# Substitutions in a minibinder against a Spirosoma DUF3850 domain-containing protein

The target was a DUF3850 domain-containing protein from Spirosoma.

Target sequence: MPEPTPKPRHKLKCLPEFFQEVKAGYKGFECRLNDRNYQVGDELLLEEWSEESGYSGDSVLVDVAYVLPGGQFGIEPGYCVMSIVWSINLDFNKFLYEEGPEHEDGFPITTFCG

Starting binder sequence: GKLERLTRFYVEQQARIIRDYSERLATSAERFAASTSPAERRHILRVAERNLEYAELHLRVNTEEFIAAYLANQ

All structures were computed, and every binding outcome was inferred from them rather than measured.

## 1. R5N and R31K

In the R5N/R31K variant, predicted recognition of the target was poorer than in the starting design, the initial baseline. Binder R5, in helix 1, had packed against target F95, which the shorter asparagine only grazed. K31 kept arginine's salt bridge to target E21 and its packing on Y26, although binder H43 lost contact with that ring. Either substitution could have been responsible.

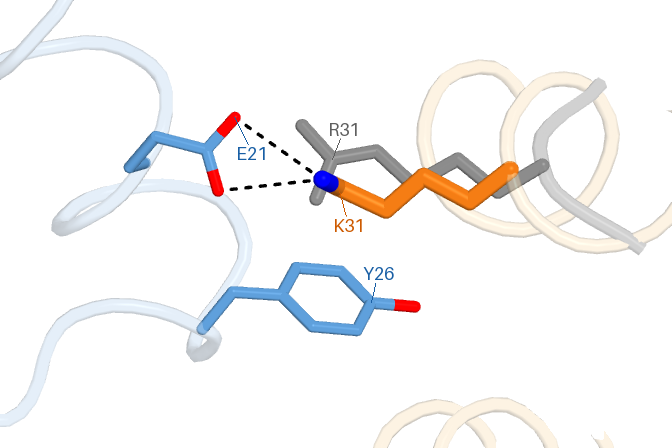
R31K beside target E21 and Y26, with the old side chain gray, the new one orange and target residues blue. Here and below, any dashes link polar atoms that lie close in one sampled model; the text follows the consensus of the predictions, so the two can differ.

## 2. R8N, R16L and H58F

Consider R8N, R16L and H58F, which together worsened predicted binding. Binder position 8 had no stable contact either way. Leucine at 16 gave up a salt bridge to target D58 and a hydrogen bond to the S59 backbone. The binder shifted, and F58 in helix 2 reached target W86 and S87 as well as I88, while binder Y54 lost its hydrogen bond to the S87 backbone. Broader packing apparently did not offset these losses.

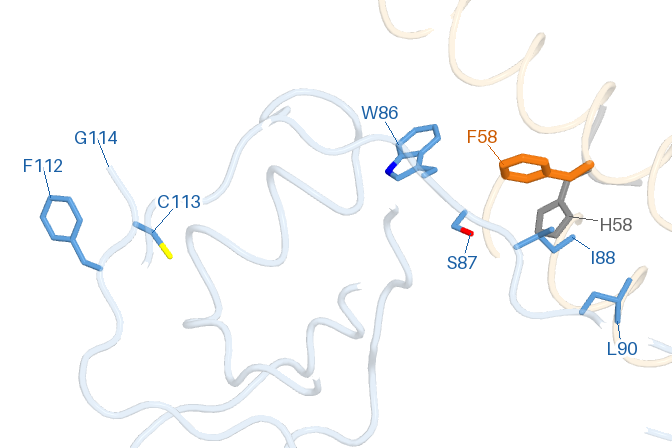
H58F with target W86, S87, I88 and L90.

## 3. L6I, F9K and R50N

The binder was changed by L6I, F9K and R50N, and a large predicted impairment followed. Binder L6 and F9 had both rested against target F92 and F95, whereas R50 only brushed G25. The variant could not be placed reliably on the target, so its contacts offered no explanation.

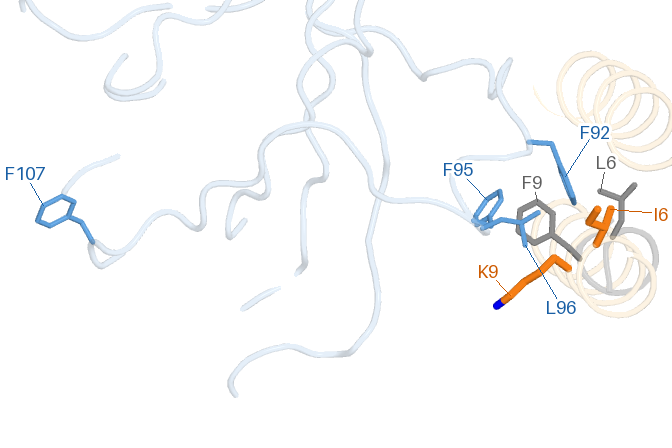
F9K and L6I with target F92, F95, L96 and F107.

## 4. D20W, Y54Q and V61Y

D20W, Y54Q and V61Y were predicted to give a poorer binder than the baseline. Binder D20 had lightly touched target K23, V61 had packed on I88, and Y54 had covered W86 and I88 while hydrogen bonding to the S87 backbone. The new arrangement was uncertain, but removing one ring and adding two bulky ones may have spoiled the fit.

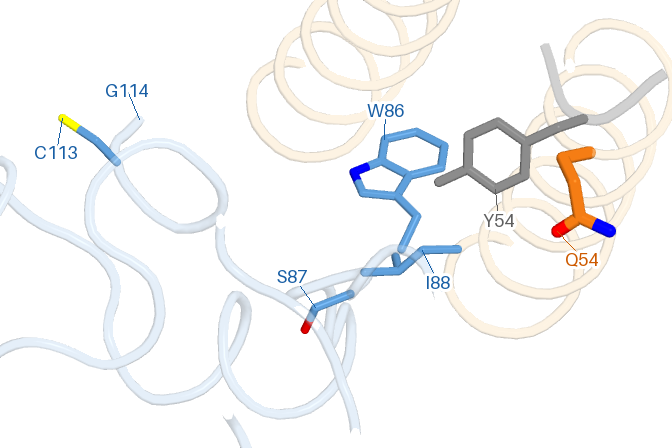
Y54Q with target W86, S87 and I88.

## 5. R24M, R31H and N51F

In the R24M/R31H/N51F variant, modelled recognition was far poorer, with no dependable pose. Binder R24 and N51 had hydrogen bonded to the target backbone at K23 and A24, respectively, and both had packed on W86. Their nonpolar replacements could not donate such bonds, and a short, mostly neutral histidine was unlikely to keep the salt bridge to target E21.

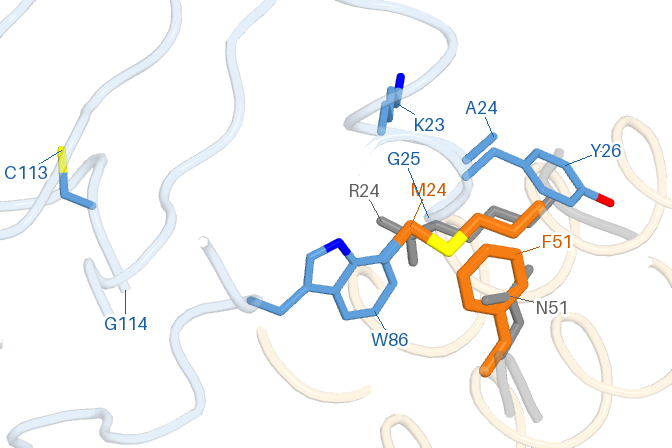
R24M and N51F with target K23, A24, G25, Y26 and W86.

## 6. F9K, R50M and E65T

Consider F9K, R50M and E65T, which greatly worsened computed binding. Binder F9 and E65 had both leaned on target F92, from different helices, while R50 was peripheral. No trustworthy complex emerged. F9K had now appeared in two large losses, but its own effect was not isolated.

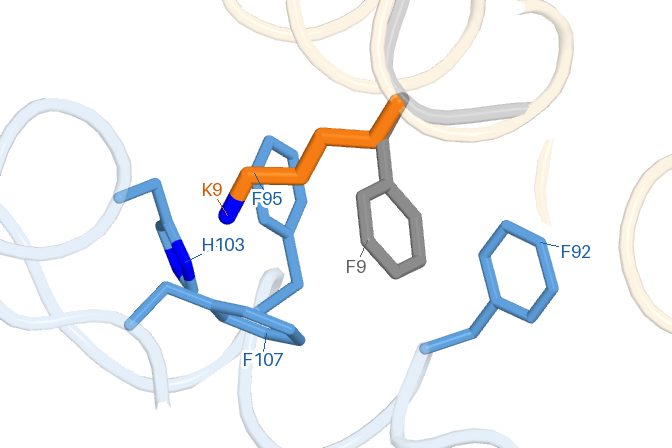
F9K, laid onto the earlier design's pose, with target F92, F95, H103 and F107.

## 7. Q13Y, R50D and N51L

The binder received Q13Y, R50D and N51L, and the predicted result was enhanced binding. Binder Q13 had lacked a stable partner, whereas Y13 packed on target F95. L51 stayed against target W86 without asparagine's hydrogen bond to the A24 backbone, and D50 only skimmed W86. The pose shifted, bringing binder T27 onto target A24 and breaking the salt bridge from binder E23 to target K23. Added nonpolar packing may have outweighed the polar losses. All three substitutions entered the baseline.

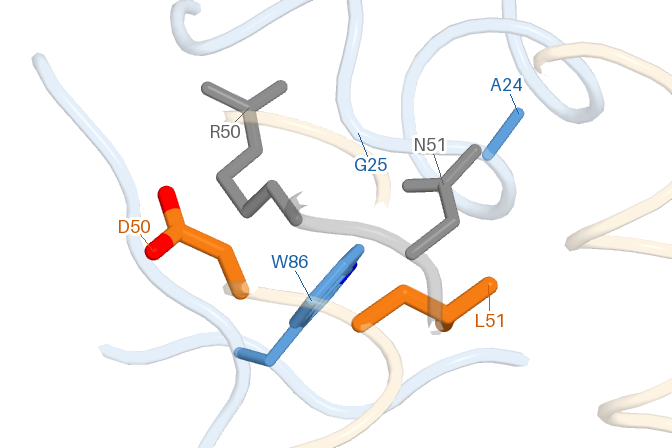
N51L and R50D with target A24, G25 and W86.

## 8. E23Q, R24Q and E65I

With E23Q, R24Q and E65I, the binder was expected to be far poorer than the baseline. Binder Q23 scarcely met the target. Q24 replaced a like-charge approach to target K23 with a hydrogen bond to its backbone, and packed on W86. I65 kept contact with target F92 and N93 and added F112. The pose moved and binder T27 left target Y26, but the contacts did not explain so large a loss.

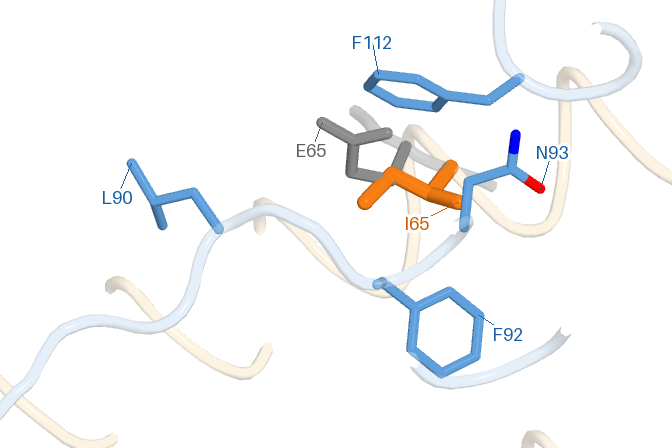
E65I with target L90, F92, N93 and F112.

## 9. T27Y and L51F

In the T27Y/L51F variant, predicted recognition was poorer. Binder Y27 retained threonine's contacts with target A24 and Y26, reached Q20 and hydrogen bonded to E21. F51 lay against target W86 as leucine had, while binder N62 lost a hydrogen bond to the target F92 backbone. The larger rings may have fitted less comfortably, although the contacts gave no clear cause.

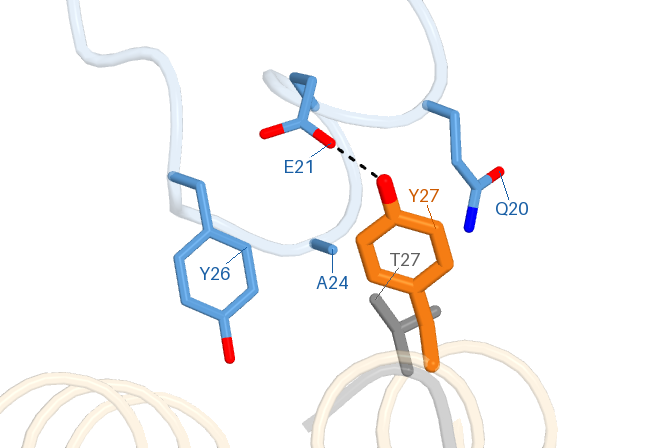
T27Y with target Q20, E21, A24 and Y26.

## 10. S22E and T27V

Consider S22E and T27V, which improved predicted binding and were carried forward. Binder position 22 remained without a steady contact. V27 packed on target A24 and Y26 like threonine, and exchanging a hydroxyl for a methyl plausibly suited that nonpolar patch, though S22E may also have contributed. The pose shifted and binder N62 again lost its bond to the target F92 backbone, suggesting that this bond was dispensable.

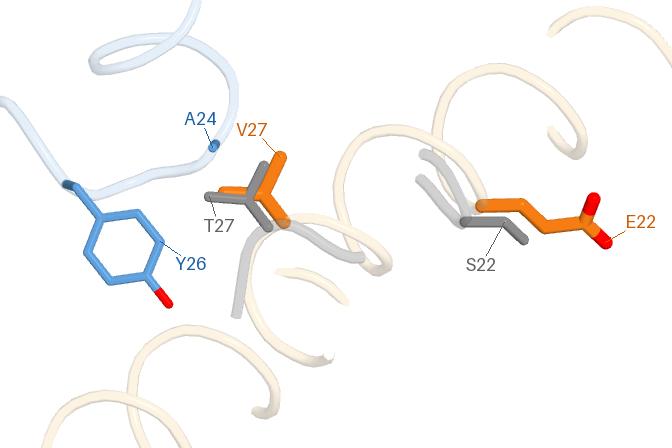
T27V and S22E with target A24 and Y26.

## 11. F9V, R31T and L57D

The binder was altered by F9V, R31T and L57D, and predicted binding was severely impaired. In the baseline, binder F9 lay against target F95, L96 and F107, R31 engaged E21 and Y26, and L57 grazed I88. No reliable pose was found. One possible cause was that threonine lacked both the charge and the reach to pair with target E21.

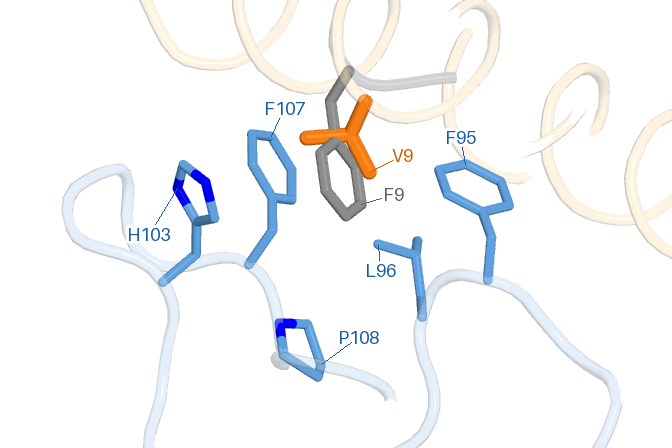
F9V, laid onto the earlier design's pose, with target F95, L96 and F107.

## 12. L6S, F9L and R31E

L6S, F9L and R31E gave what was predicted to be a much poorer binder than the baseline. Binder L6 and F9 had shared target F95 and F107, and serine offered little nonpolar surface in exchange. R31E reversed the charge facing target E21. Repulsion there was plausible, but the variant's placement was too uncertain to show it.

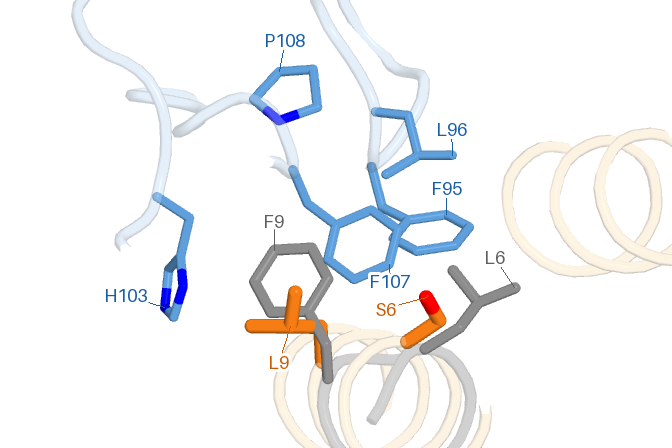
F9L and L6S, laid onto the earlier design's pose, with target F95, L96 and F107.

## 13. R16E, L51Q and E65Q

In the R16E/L51Q/E65Q variant, modelled recognition was about the same, and the baseline was retained. Binder position 16, by then without a stable partner, gained a glancing contact with target F112. Q51 stayed on target W86 and restored the hydrogen bond to the A24 backbone. As the binder shifted, its position 65 moved from target K94, F95 and L96 to L90 and F92, and its Y13 left target F95. Gains and losses apparently cancelled.

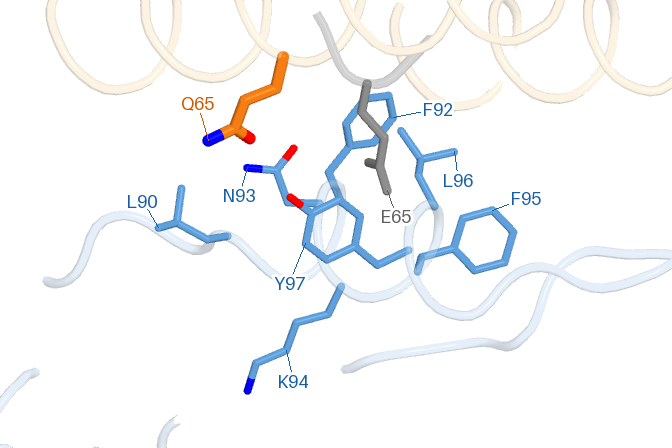
E65Q with target L90, F92, K94, F95 and L96.

## 14. F9Y, R16F and E65V

Consider F9Y, R16F and E65V, which weakened predicted binding. Binder Y9 exchanged target F95 for Y97, V65 also moved onto Y97, and F16 reached C113. In the altered pose, binder D20 lost its salt bridge to target K23 and binder Y13 came off target F95, which may have cost more than the new packing returned.

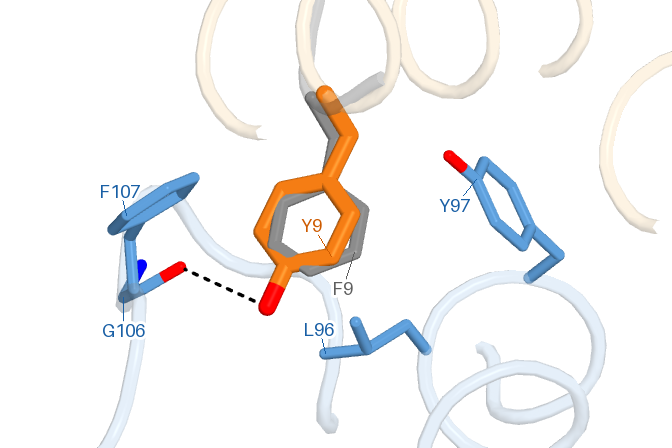
F9Y with target L96, Y97, G106 and F107, the old binder laid onto the new pose.

## 15. F9E, Q14E and R16Y

The binder was changed by F9E, Q14E and R16Y, and a predicted enhancement followed. Neither glutamate held a steady contact, so the packing of binder F9 on target F95, L96 and F107 was lost. Instead, the pose shifted and binder Y16 and Y13 both settled on target Y97. Binder R24 regained its hydrogen bond to the target K23 backbone, although binder E65 approached the like-charged target D91. The tyrosine cluster may have made F9 unnecessary. This variant became the baseline.

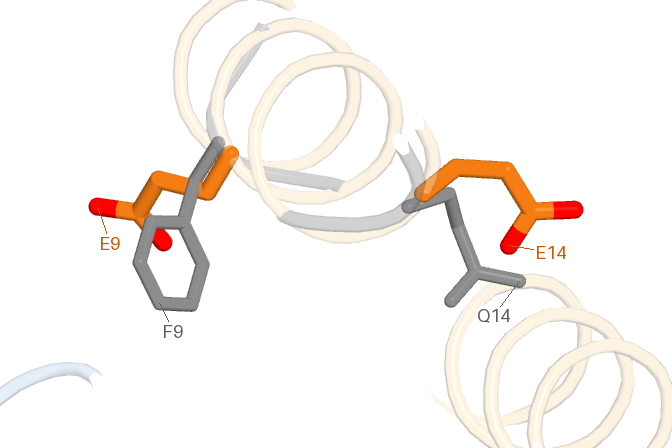
F9E and Q14E, the old binder laid onto the new pose, with no target residue near enough to draw.

## 16. I44L, V47A and D50N

I44L, V47A and D50N, all in helix 2, were expected to make a far poorer binder than the baseline. Binder V47 had sat against target G25 and Y26, whereas I44 and D50 only brushed Y26 and W86, respectively. Trimming valine may have left a gap, but no credible pose was available to check this.

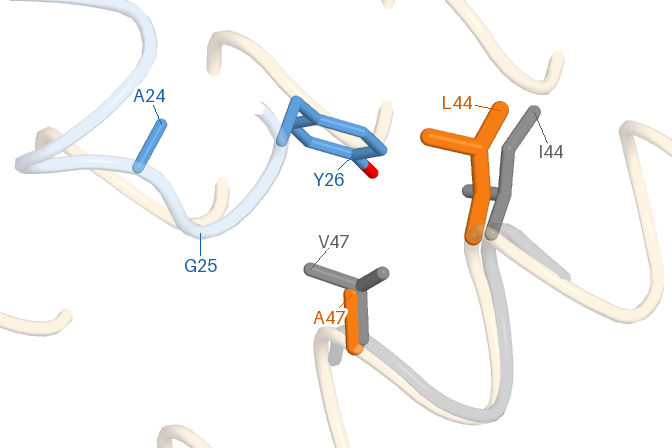
V47A and I44L, laid onto the earlier design's pose, with target A24, G25 and Y26.

## 17. D20H, R31N and L57E

In the D20H/R31N/L57E variant, computed recognition was far poorer and the placement unresolved. Binder D20 and R31 had formed salt bridges with target K23 and E21, respectively, and L57 had packed on L90. Removing complementary charges and putting a carboxylate beside a nonpolar residue could each have contributed.

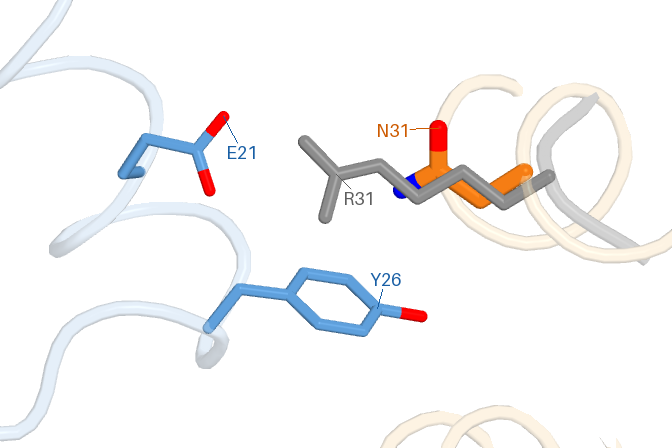
R31N, laid onto the earlier design's pose, with target E21 and Y26.

## 18. S28F and V61G

Consider S28F and V61G, which sharply worsened predicted binding and left the pose in doubt. Binder S28 had hydrogen bonded to target Y26, which a phenylalanine side chain could not do. Glycine removed the side chain that had met target L90 and may also have destabilized helix 2.

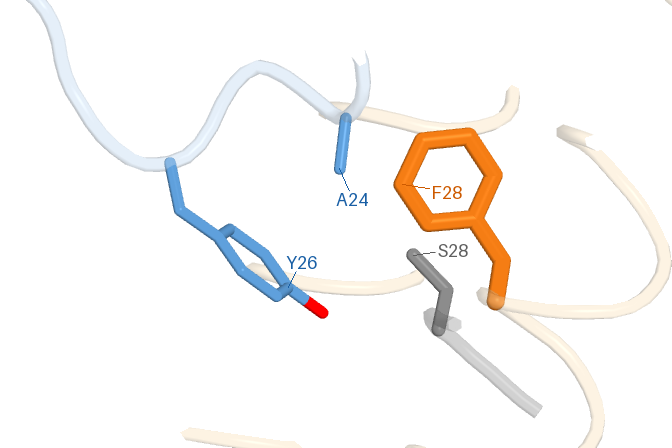
S28F with target A24 and Y26.

## The best design

Variant 15 was the best overall, carrying F9E, Q13Y, Q14E, R16Y, S22E, T27V, R50D and N51L. Its predicted binding was far better than that of the starting design, and its interface was modelled with confidence.

Final binder sequence: GKLERLTREYVEYEAYIIRDYEERLAVSAERFAASTSPAERRHILRVAEDLLEYAELHLRVNTEEFIAAYLANQ

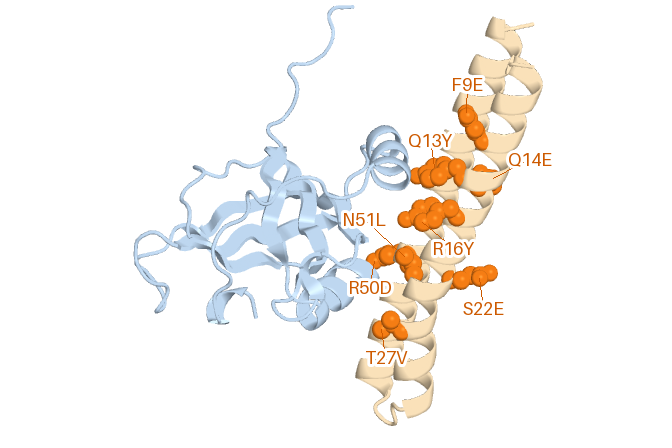
The final complex, with the target pale blue, the binder pale orange and side chains that differ from the start as orange spheres.

## What the predictions favored

Because substitutions were always combined, preferences at single positions remained inferences. Around target E21 to Y26, the predictions favored complementary charges flanking compact side chains. Binder R31 paired with target E21 and lay on Y26, and every variant replacing it fared worse, even with lysine. Binder D20 and R24 engaged target K23, while the binder's V27, V47, H43 and hydrogen-bonding S28 surrounded target Y26.

Against target W86 and L90, the predictions favored a largely nonpolar face on helix 2, formed by L51, Y54, L57, H58 and V61, with Y54 also bonding to the target S87 backbone. Glutamine was tolerated at binder position 51. Tyrosines at binder positions 13 and 16 suited target Y97, and with both present, position 9 needed no aromatic ring.

The predictions disfavored variants with bulky rings at binder positions 27, 28 or 51, acidic residues at 57, smaller side chains at 47 or 61, or the charges removed from 20, 24 or 31. Additional contacts alone did not reliably improve predicted binding.